Student: A tyrosine sits just beyond a pair of prolines in a loop of our target, the YlxR domain-containing protein from Candidatus Melainabacteria. The binder is a nanobody.

Target sequence: MVKITRVHNTRNILINPPSTYFGRSSYICYNKECVQNVIKRKKLPKSLKTEISQEIIEQIKNLTGIK

Starting nanobody: QVQLVESGGGLVQAGGSLRLSCAVSGRTDSIYTMGWFRQAPGKEREFVATIRWSSGYTLYADSVKGRFTISRDTAKNMVFLQMNSLKIEDTALYYCAVLTYYVHLYDVRAEYFDYWGQGTQVTVSS

Predicted complex (target, then binder):
């Protein structure tokens, strides 16, 4: 699972942070279809309640081996 | 599993220049972002500059913009801070720090950085 955290009261996004961080988190499995569905259906902006930059999307794709 | 060693601190007159270096060893394949922070006596550690390891994208604290330049040498696993037009208020213990996980930062905070050096003292005199 890839953990994606928006730090409380900020727009800062952490990917696979140490467990000590607090904020709204979403989890993505490494399965290709799962990751593509999360990106296509824009599940991250909804779950994290913030805009998700293309840089963050590319980092998630790189970690999960999707191009 | 990352070790950081700062160097280049010292005593310098106001208006002068100093160049800090930070050597990174250990698991250097996990470096995402390097940064410089500073702490004056009785004050909280404050952000100075960061550099994204892959792209070279830089961020600076407003107090140092135009005077300080962060740079990196990815082949030697080193990060540098060129400090020009030094002021008495730049006097502090300067720390090198690393992020070994991805952070998209709008607001740089010391608590995000997971490995730290011991610090190098910079003292600016009149």
């Amino acid at each position: 699972m890839v953990k994606i955290t928006r730090v409380h009261n900020t727009r800062n996004i952490l990917i696979n942070p140490p467990s000590t961080y607090f904020g709204r988190s979403s989890y993505i499995c490494y399965n290709k279809e799962c990751v593509q569905n999360v990106i296509k259906r824009k599940k991250l902006p909804k779950s994290l309640k913030t805009e998700i930059s293309q840089e963050i999307i590319e980092q998630i794709k790189n970690l999960t081996g999707i191009k | 599993q990352v070790q950081l060693v700062e160097s280049g601190g010292g005593l310098v007159q106001a208006g002068g220049s100093l160049r800090l270096s930070c050597a990174v060893s250990g698991r250097t394949d996990s470096i995402y972002t390097m940064g410089w922070f500073r702490q004056a006596p009785g004050k909280e550690r404050e952000f100075v500059a960061t550099i994204r390891w892959s792209s070279g994208y830089t961020l600076y604290a407003d107090s140092v913009k135009g005077r300080f330049t962060i740079s990196r040498d990815t082949a030697k696993n080193m990060v540098f801070l060129q400090m020009n037009s030094l002021k008495i208020e730049d006097t502090a213990l300067y720390y090198c720090a690393v992020l070994t996980y991805y952070v998209h930062l709008y607001d740089v905070r010391a608590e995000y950085f997971d490995y730290w050096g011991q610090g190098t003292q910079v003292t600016v005199s009149s």

How should I read the comparisons?

Tutor: The structures and all effects on binding are computed, with no assay behind them. That tyrosine is target Tyr21; numbering runs sequentially along each chain, without an antibody scheme. Each round makes a mutation in the running best and is judged against it.

Student: What does p.Tyr112His do in CDR3, the nanobody's third binding loop?

Tutor: It is predicted to destabilize the complex. Histidine offers a smaller, more polar ring than tyrosine. Neither the starting design nor this variant has a reliable placement on the target, so no particular contact can be blamed.

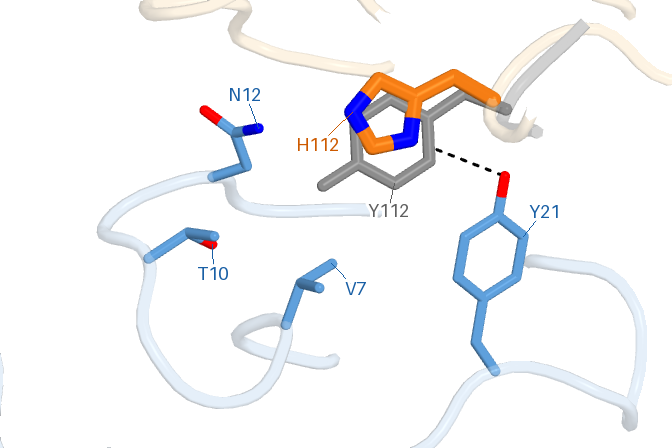
Binder p.Tyr112His, with the old side chain gray, the new one orange, and target Val7, Thr10, Asn12 and Tyr21 blue. Here and below, any dashes link polar atoms that lie close in one sampled model; the description keeps to bonds found in a majority of the models.

Student: And p.Tyr112Val at the same position?

Tutor: The prediction is again a less stable complex. Valine is hydrophobic but short, lacking both ring and hydroxyl. How the nanobody sits remains uncertain.

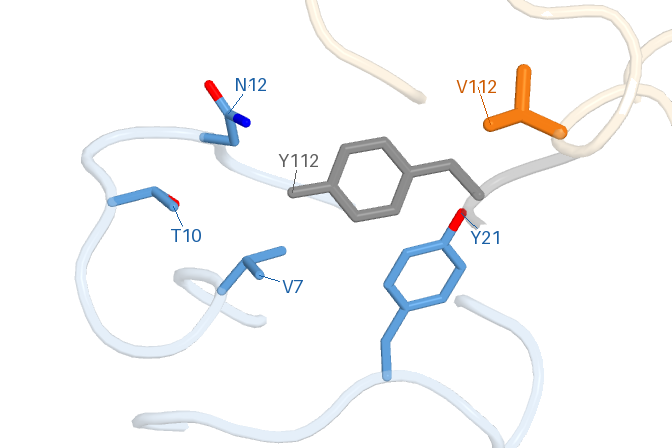
Binder p.Tyr112Val with target Val7, Thr10, Asn12 and Tyr21.

Student: What about p.Tyr112Gly?

Tutor: This too is expected to destabilize the complex. Glycine removes the side chain and frees the backbone, which might loosen CDR3, but there is no trustworthy structure to check that against.

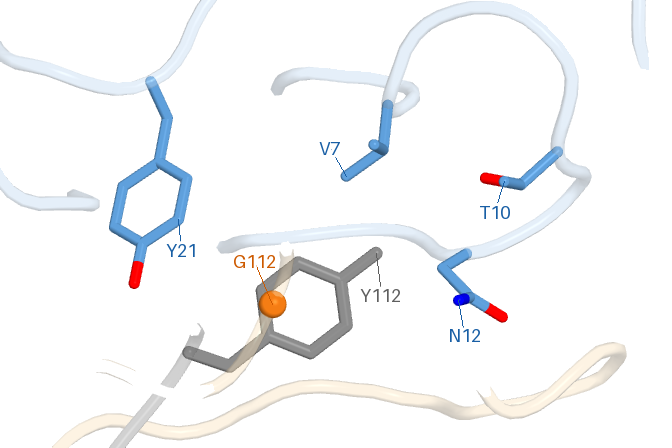
Binder p.Tyr112Gly with target Val7, Thr10, Asn12 and Tyr21.

Student: Elsewhere in CDR3, how does p.Tyr101Asn fare?

Tutor: It is predicted to destabilize the complex. A small amide can still form hydrogen bonds, but gives up the ring's broad packing surface. The binding geometry is unresolved here as well.

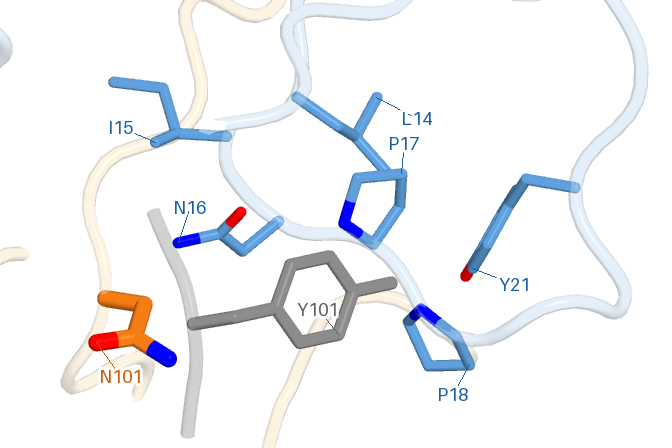
Binder p.Tyr101Asn with target Leu14, Ile15, Asn16, Pro17, Pro18 and Tyr21.

Student: What happens with p.Tyr112Trp?

Tutor: Destabilization is predicted, still without dependable contacts. Since a larger ring loses just as the smaller residues do, I infer that neither bulk nor aromatic character alone satisfies this position.

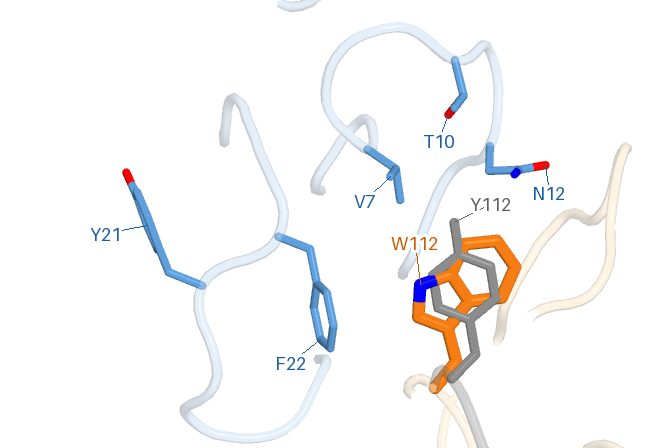
Binder p.Tyr112Trp with target Val7, Thr10, Asn12, Tyr21 and Phe22.

Student: And p.Val103Phe, also in CDR3?

Tutor: The modelled complex is destabilized. Phenylalanine needs more room than valine and favors an extended backbone somewhat less. Either could matter, though the placement is too doubtful to tell.

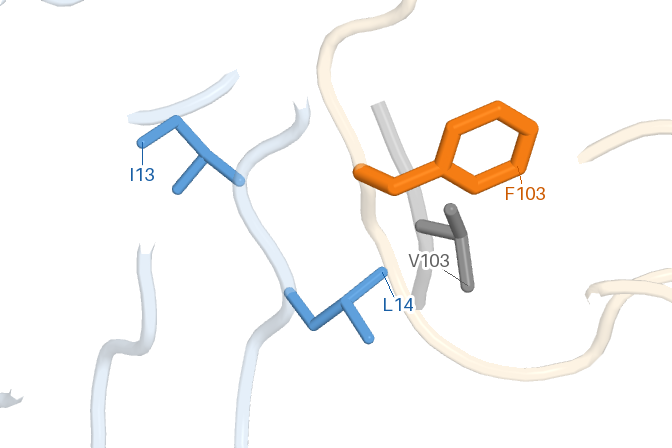
Binder p.Val103Phe with target Ile13 and Leu14.

Student: What does p.Tyr101Arg give?

Tutor: It is predicted to destabilize the complex, so the starting design remains the running best. No clear binding mode emerges. Arginine, long and charged, shares with asparagine the lack of an aromatic ring, which may be what this position misses.

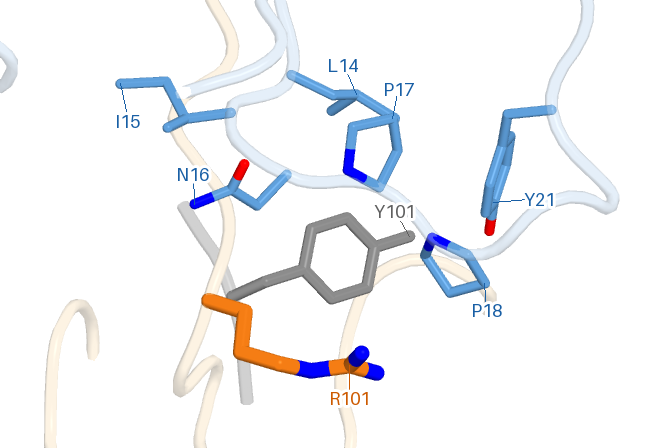
Binder p.Tyr101Arg with target Leu14, Ile15, Asn16, Pro17, Pro18 and Tyr21.

Student: How about p.Glu111Asp in CDR3?

Tutor: That mutation is predicted to stabilize the complex, and it enters the running best. The nanobody now takes a credible position, with a backbone hydrogen bond linking its Asp111 to target Tyr21. Aspartate keeps the negative charge on a side chain one carbon shorter. Because the bond involves backbone, the benefit may be indirect, perhaps through the shape of the loop.

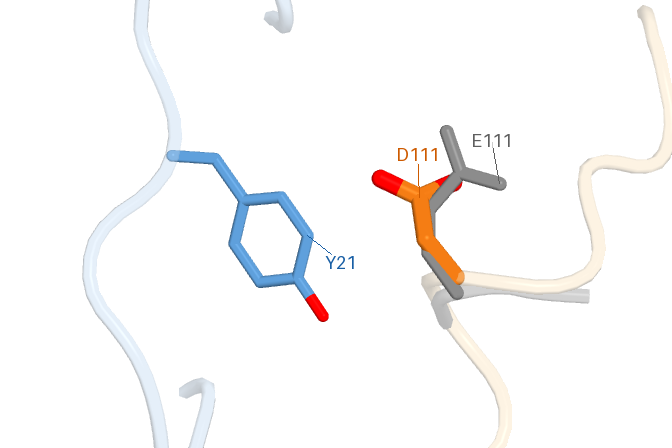
Binder p.Glu111Asp with target Tyr21.

Student: With Asp111 in the binder, what does p.His104Ile do?

Tutor: It is expected to destabilize the complex. In the running best, CDR3's His104 hydrogen-bonds backbone to backbone with target Ile13, on a strand. It also hydrogen-bonds to Glu55 and rests against Glu55 and Ile56 on a target helix. With isoleucine, the arrangement becomes uncertain. Its side chain cannot form hydrogen bonds, which suggests that this spot needs a polar group.

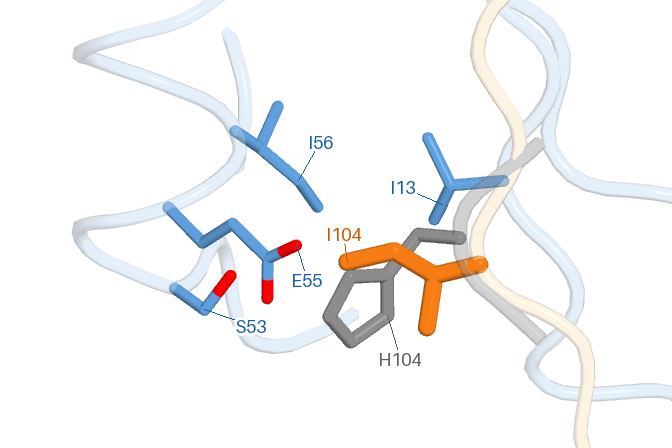
Binder p.His104Ile with target Ile13, Ser53, Glu55 and Ile56.

Student: And p.Asp111Asn?

Tutor: A less stable complex is predicted. The defined placement, with its backbone bond to target Tyr21, is no longer supported. Asparagine has aspartate's size without its charge, while glutamate has the charge with extra length, so the position seems to want both shortness and charge. The contacts don't show why charge matters.

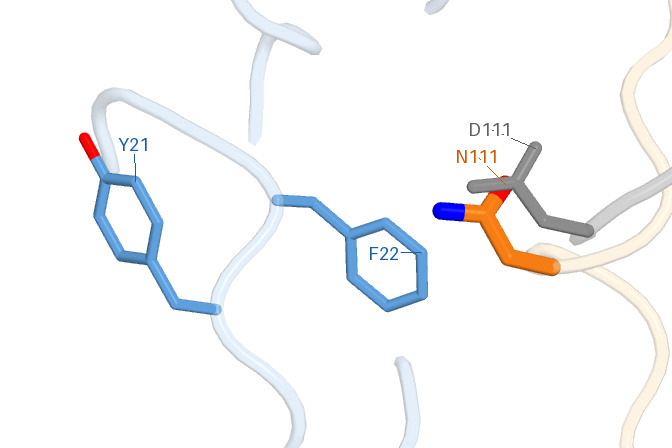
Binder p.Asp111Asn with target Tyr21 and Phe22.

Student: Near the end of CDR3, what comes of p.Asp114Asn?

Tutor: It is predicted to destabilize the complex. Binder Asp114 only grazes target Pro18, yet the asparagine variant has no convincing fit. So faint a contact doesn't explain the result.

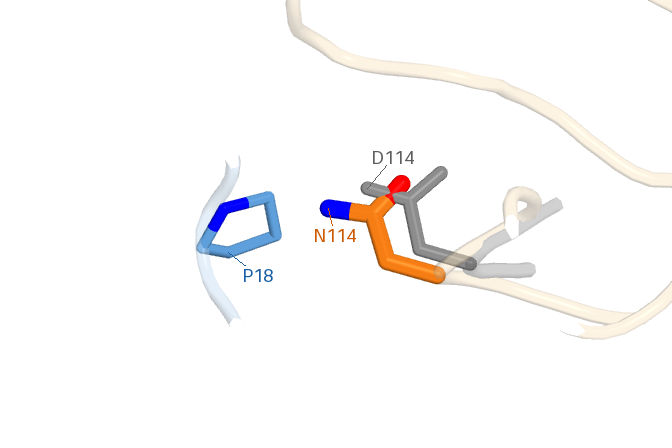
Binder p.Asp114Asn with target Pro18.

Student: What about p.Asp114Met?

Tutor: Predicted stability is essentially unchanged, and the running best keeps its aspartate. Methionine lies more fully against target Pro18, as suits a flexible hydrophobic chain, but brings no clear gain. It also removes the charge, so charge loss alone cannot account for asparagine's result here.

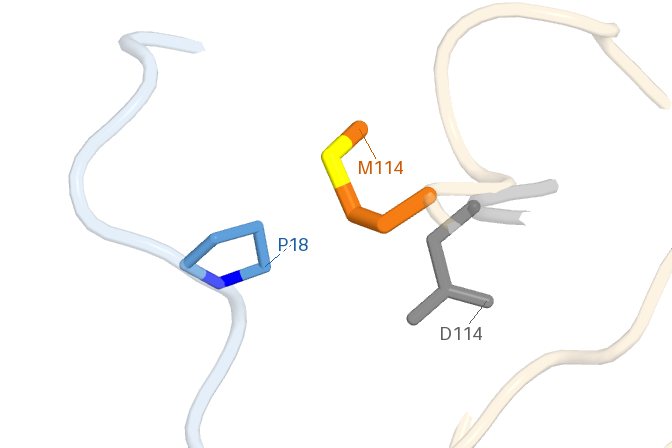
Binder p.Asp114Met with target Pro18.

Student: How does p.Tyr112Pro compare with the running best?

Tutor: The computed effect is to destabilize the complex. Binder Tyr112 nestles against target Val7, Asn12, Leu14 and Tyr21 and hydrogen-bonds to Asn12, whereas the proline variant cannot be placed reliably. Proline restricts the backbone and has neither tyrosine's reach nor its hydroxyl. A ring for packing with a polar tip at the right distance may be what every replacement tried here lacks.

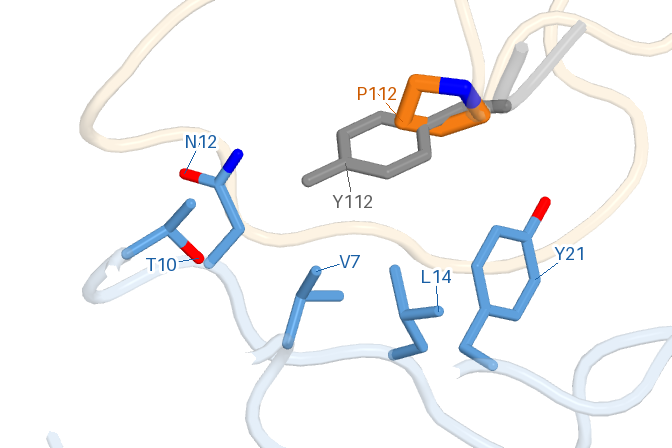
Binder p.Tyr112Pro with target Val7, Thr10, Asn12, Leu14 and Tyr21.

Student: What happens with p.His104Asn?

Tutor: It is predicted to stabilize the complex greatly, and joins Asp111 in the running best. Binder Asn104 keeps the backbone pairing with target Ile13 but gives up histidine's contacts with Glu55 and Ile56. It instead hydrogen-bonds to the backbone of target Arg11 and Ile13 and fits against Asn12 and Ile13. Meanwhile, binder Tyr102 gains packing against target Ile56.

A short amide can both donate and accept hydrogen bonds, making it a good partner for exposed backbone. My inference is that it fastens this strand edge in a way that the larger histidine and the nonpolar isoleucine cannot.

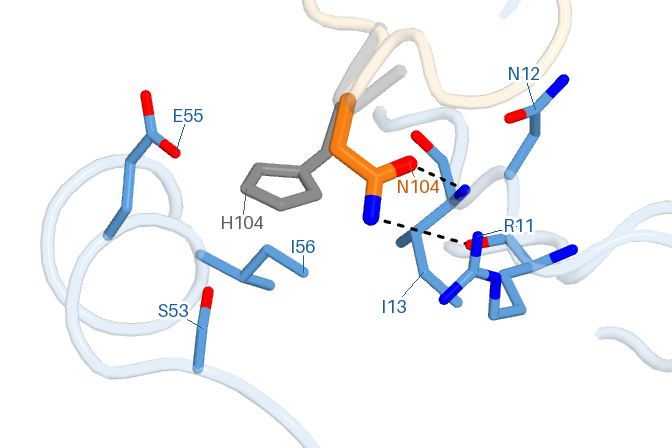
Binder p.His104Asn with target Arg11, Asn12, Ile13, Ser53, Glu55 and Ile56.

Student: And p.Asp107Leu, in the middle of CDR3?

Tutor: The prediction is a more stable complex, so this mutation is carried forward too. Aspartate and leucine make the same backbone hydrogen bond to target Asn12, which leaves the gain unexplained by contacts. Leucine might suit the loop's conformation, or avoid the cost of partly shielding a charge from water.

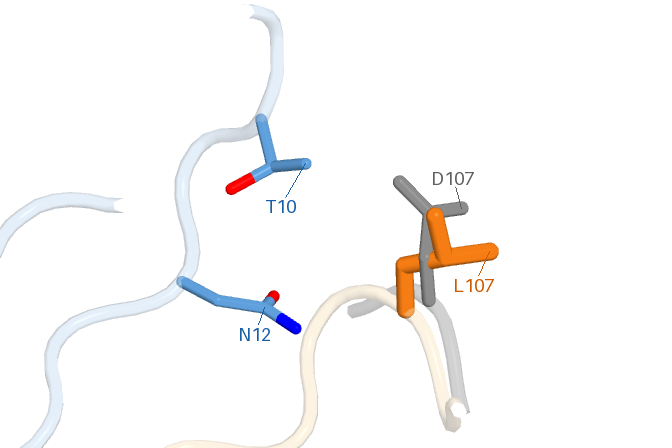
Binder p.Asp107Leu with target Thr10 and Asn12.

Student: Next door, what does p.Tyr106Phe do?

Tutor: It is predicted to destabilize the complex, so tyrosine stays. Phenylalanine keeps the packing against target Arg11 and the backbone hydrogen bond to Asn12, and adds packing against Asn12. The losses lie elsewhere: binder Tyr101 and Asp111 lose their hydrogen bonds to target Tyr21, and binder Tyr112 trades contact with target Leu14 for Phe22. Removing a hydroxyl appears to shift how the whole loop sits.

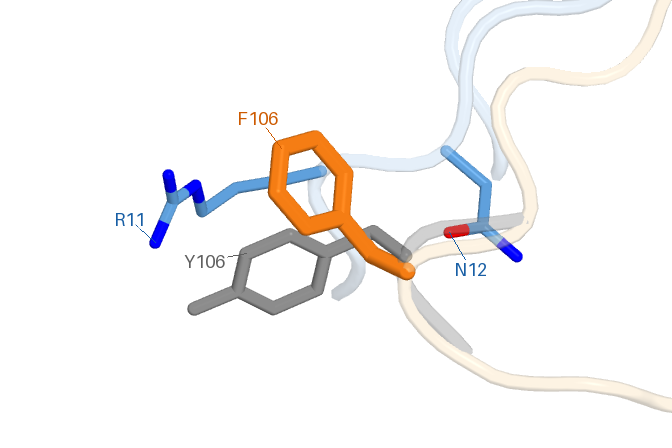
Binder p.Tyr106Phe with target Arg11 and Asn12.

Student: Which design comes out best overall?

Tutor: The one carrying p.Glu111Asp, p.His104Asn and p.Asp107Leu. It is predicted to form a far more stable complex than the starting design, though confidence in its interface is only moderate.

Final nanobody: QVQLVESGGGLVQAGGSLRLSCAVSGRTDSIYTMGWFRQAPGKEREFVATIRWSSGYTLYADSVKGRFTISRDTAKNMVFLQMNSLKIEDTALYYCAVLTYYVNLYLVRADYFDYWGQGTQVTVSS

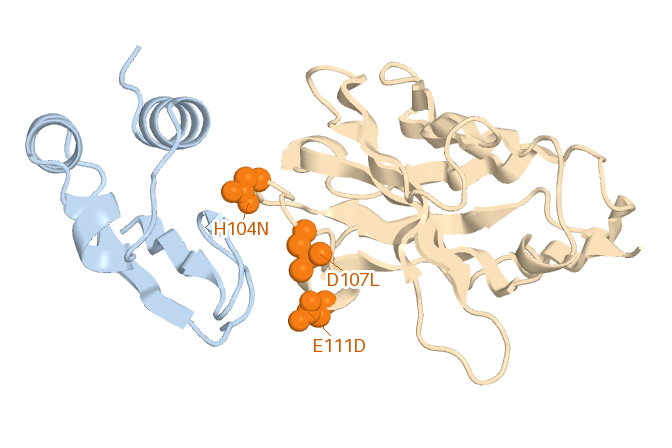
The whole final complex, with the target pale blue, the binder pale orange and the side chains that differ from the start as orange spheres.

Student: So what does this target want from a binder?

Tutor: The predictions favor a CDR3 that pairs with the target's strand, backbone to backbone, through binder Tyr102 at Ile15 and binder Asn104 at Ile13. Position 104 does best with a short amide that can also bond to target backbone. Between them, compact Val103 rests on target Leu14.

Tyrosines supply much of the packing. Binder Tyr101 covers target Leu14 and Asn16 through Pro18 and hydrogen-bonds to Tyr21; binder Tyr112 meets target Val7, Asn12, Leu14 and Tyr21; and binder Tyr106 lies against target Arg11. At the target's helix, binder Tyr102 contacts Glu55, Ile56 and Gln59, and Arg52 of CDR2 forms a salt bridge with Glu55, although no round tests those two binder residues.

Elsewhere in the binder, the predictions prefer a short acid at 111 and leucine over aspartate at 107, while 114 accepts aspartate or methionine. They argue against replacing the tyrosines at 101, 106 and 112, and against phenylalanine at 103, isoleucine at 104, or asparagine at 111 or 114.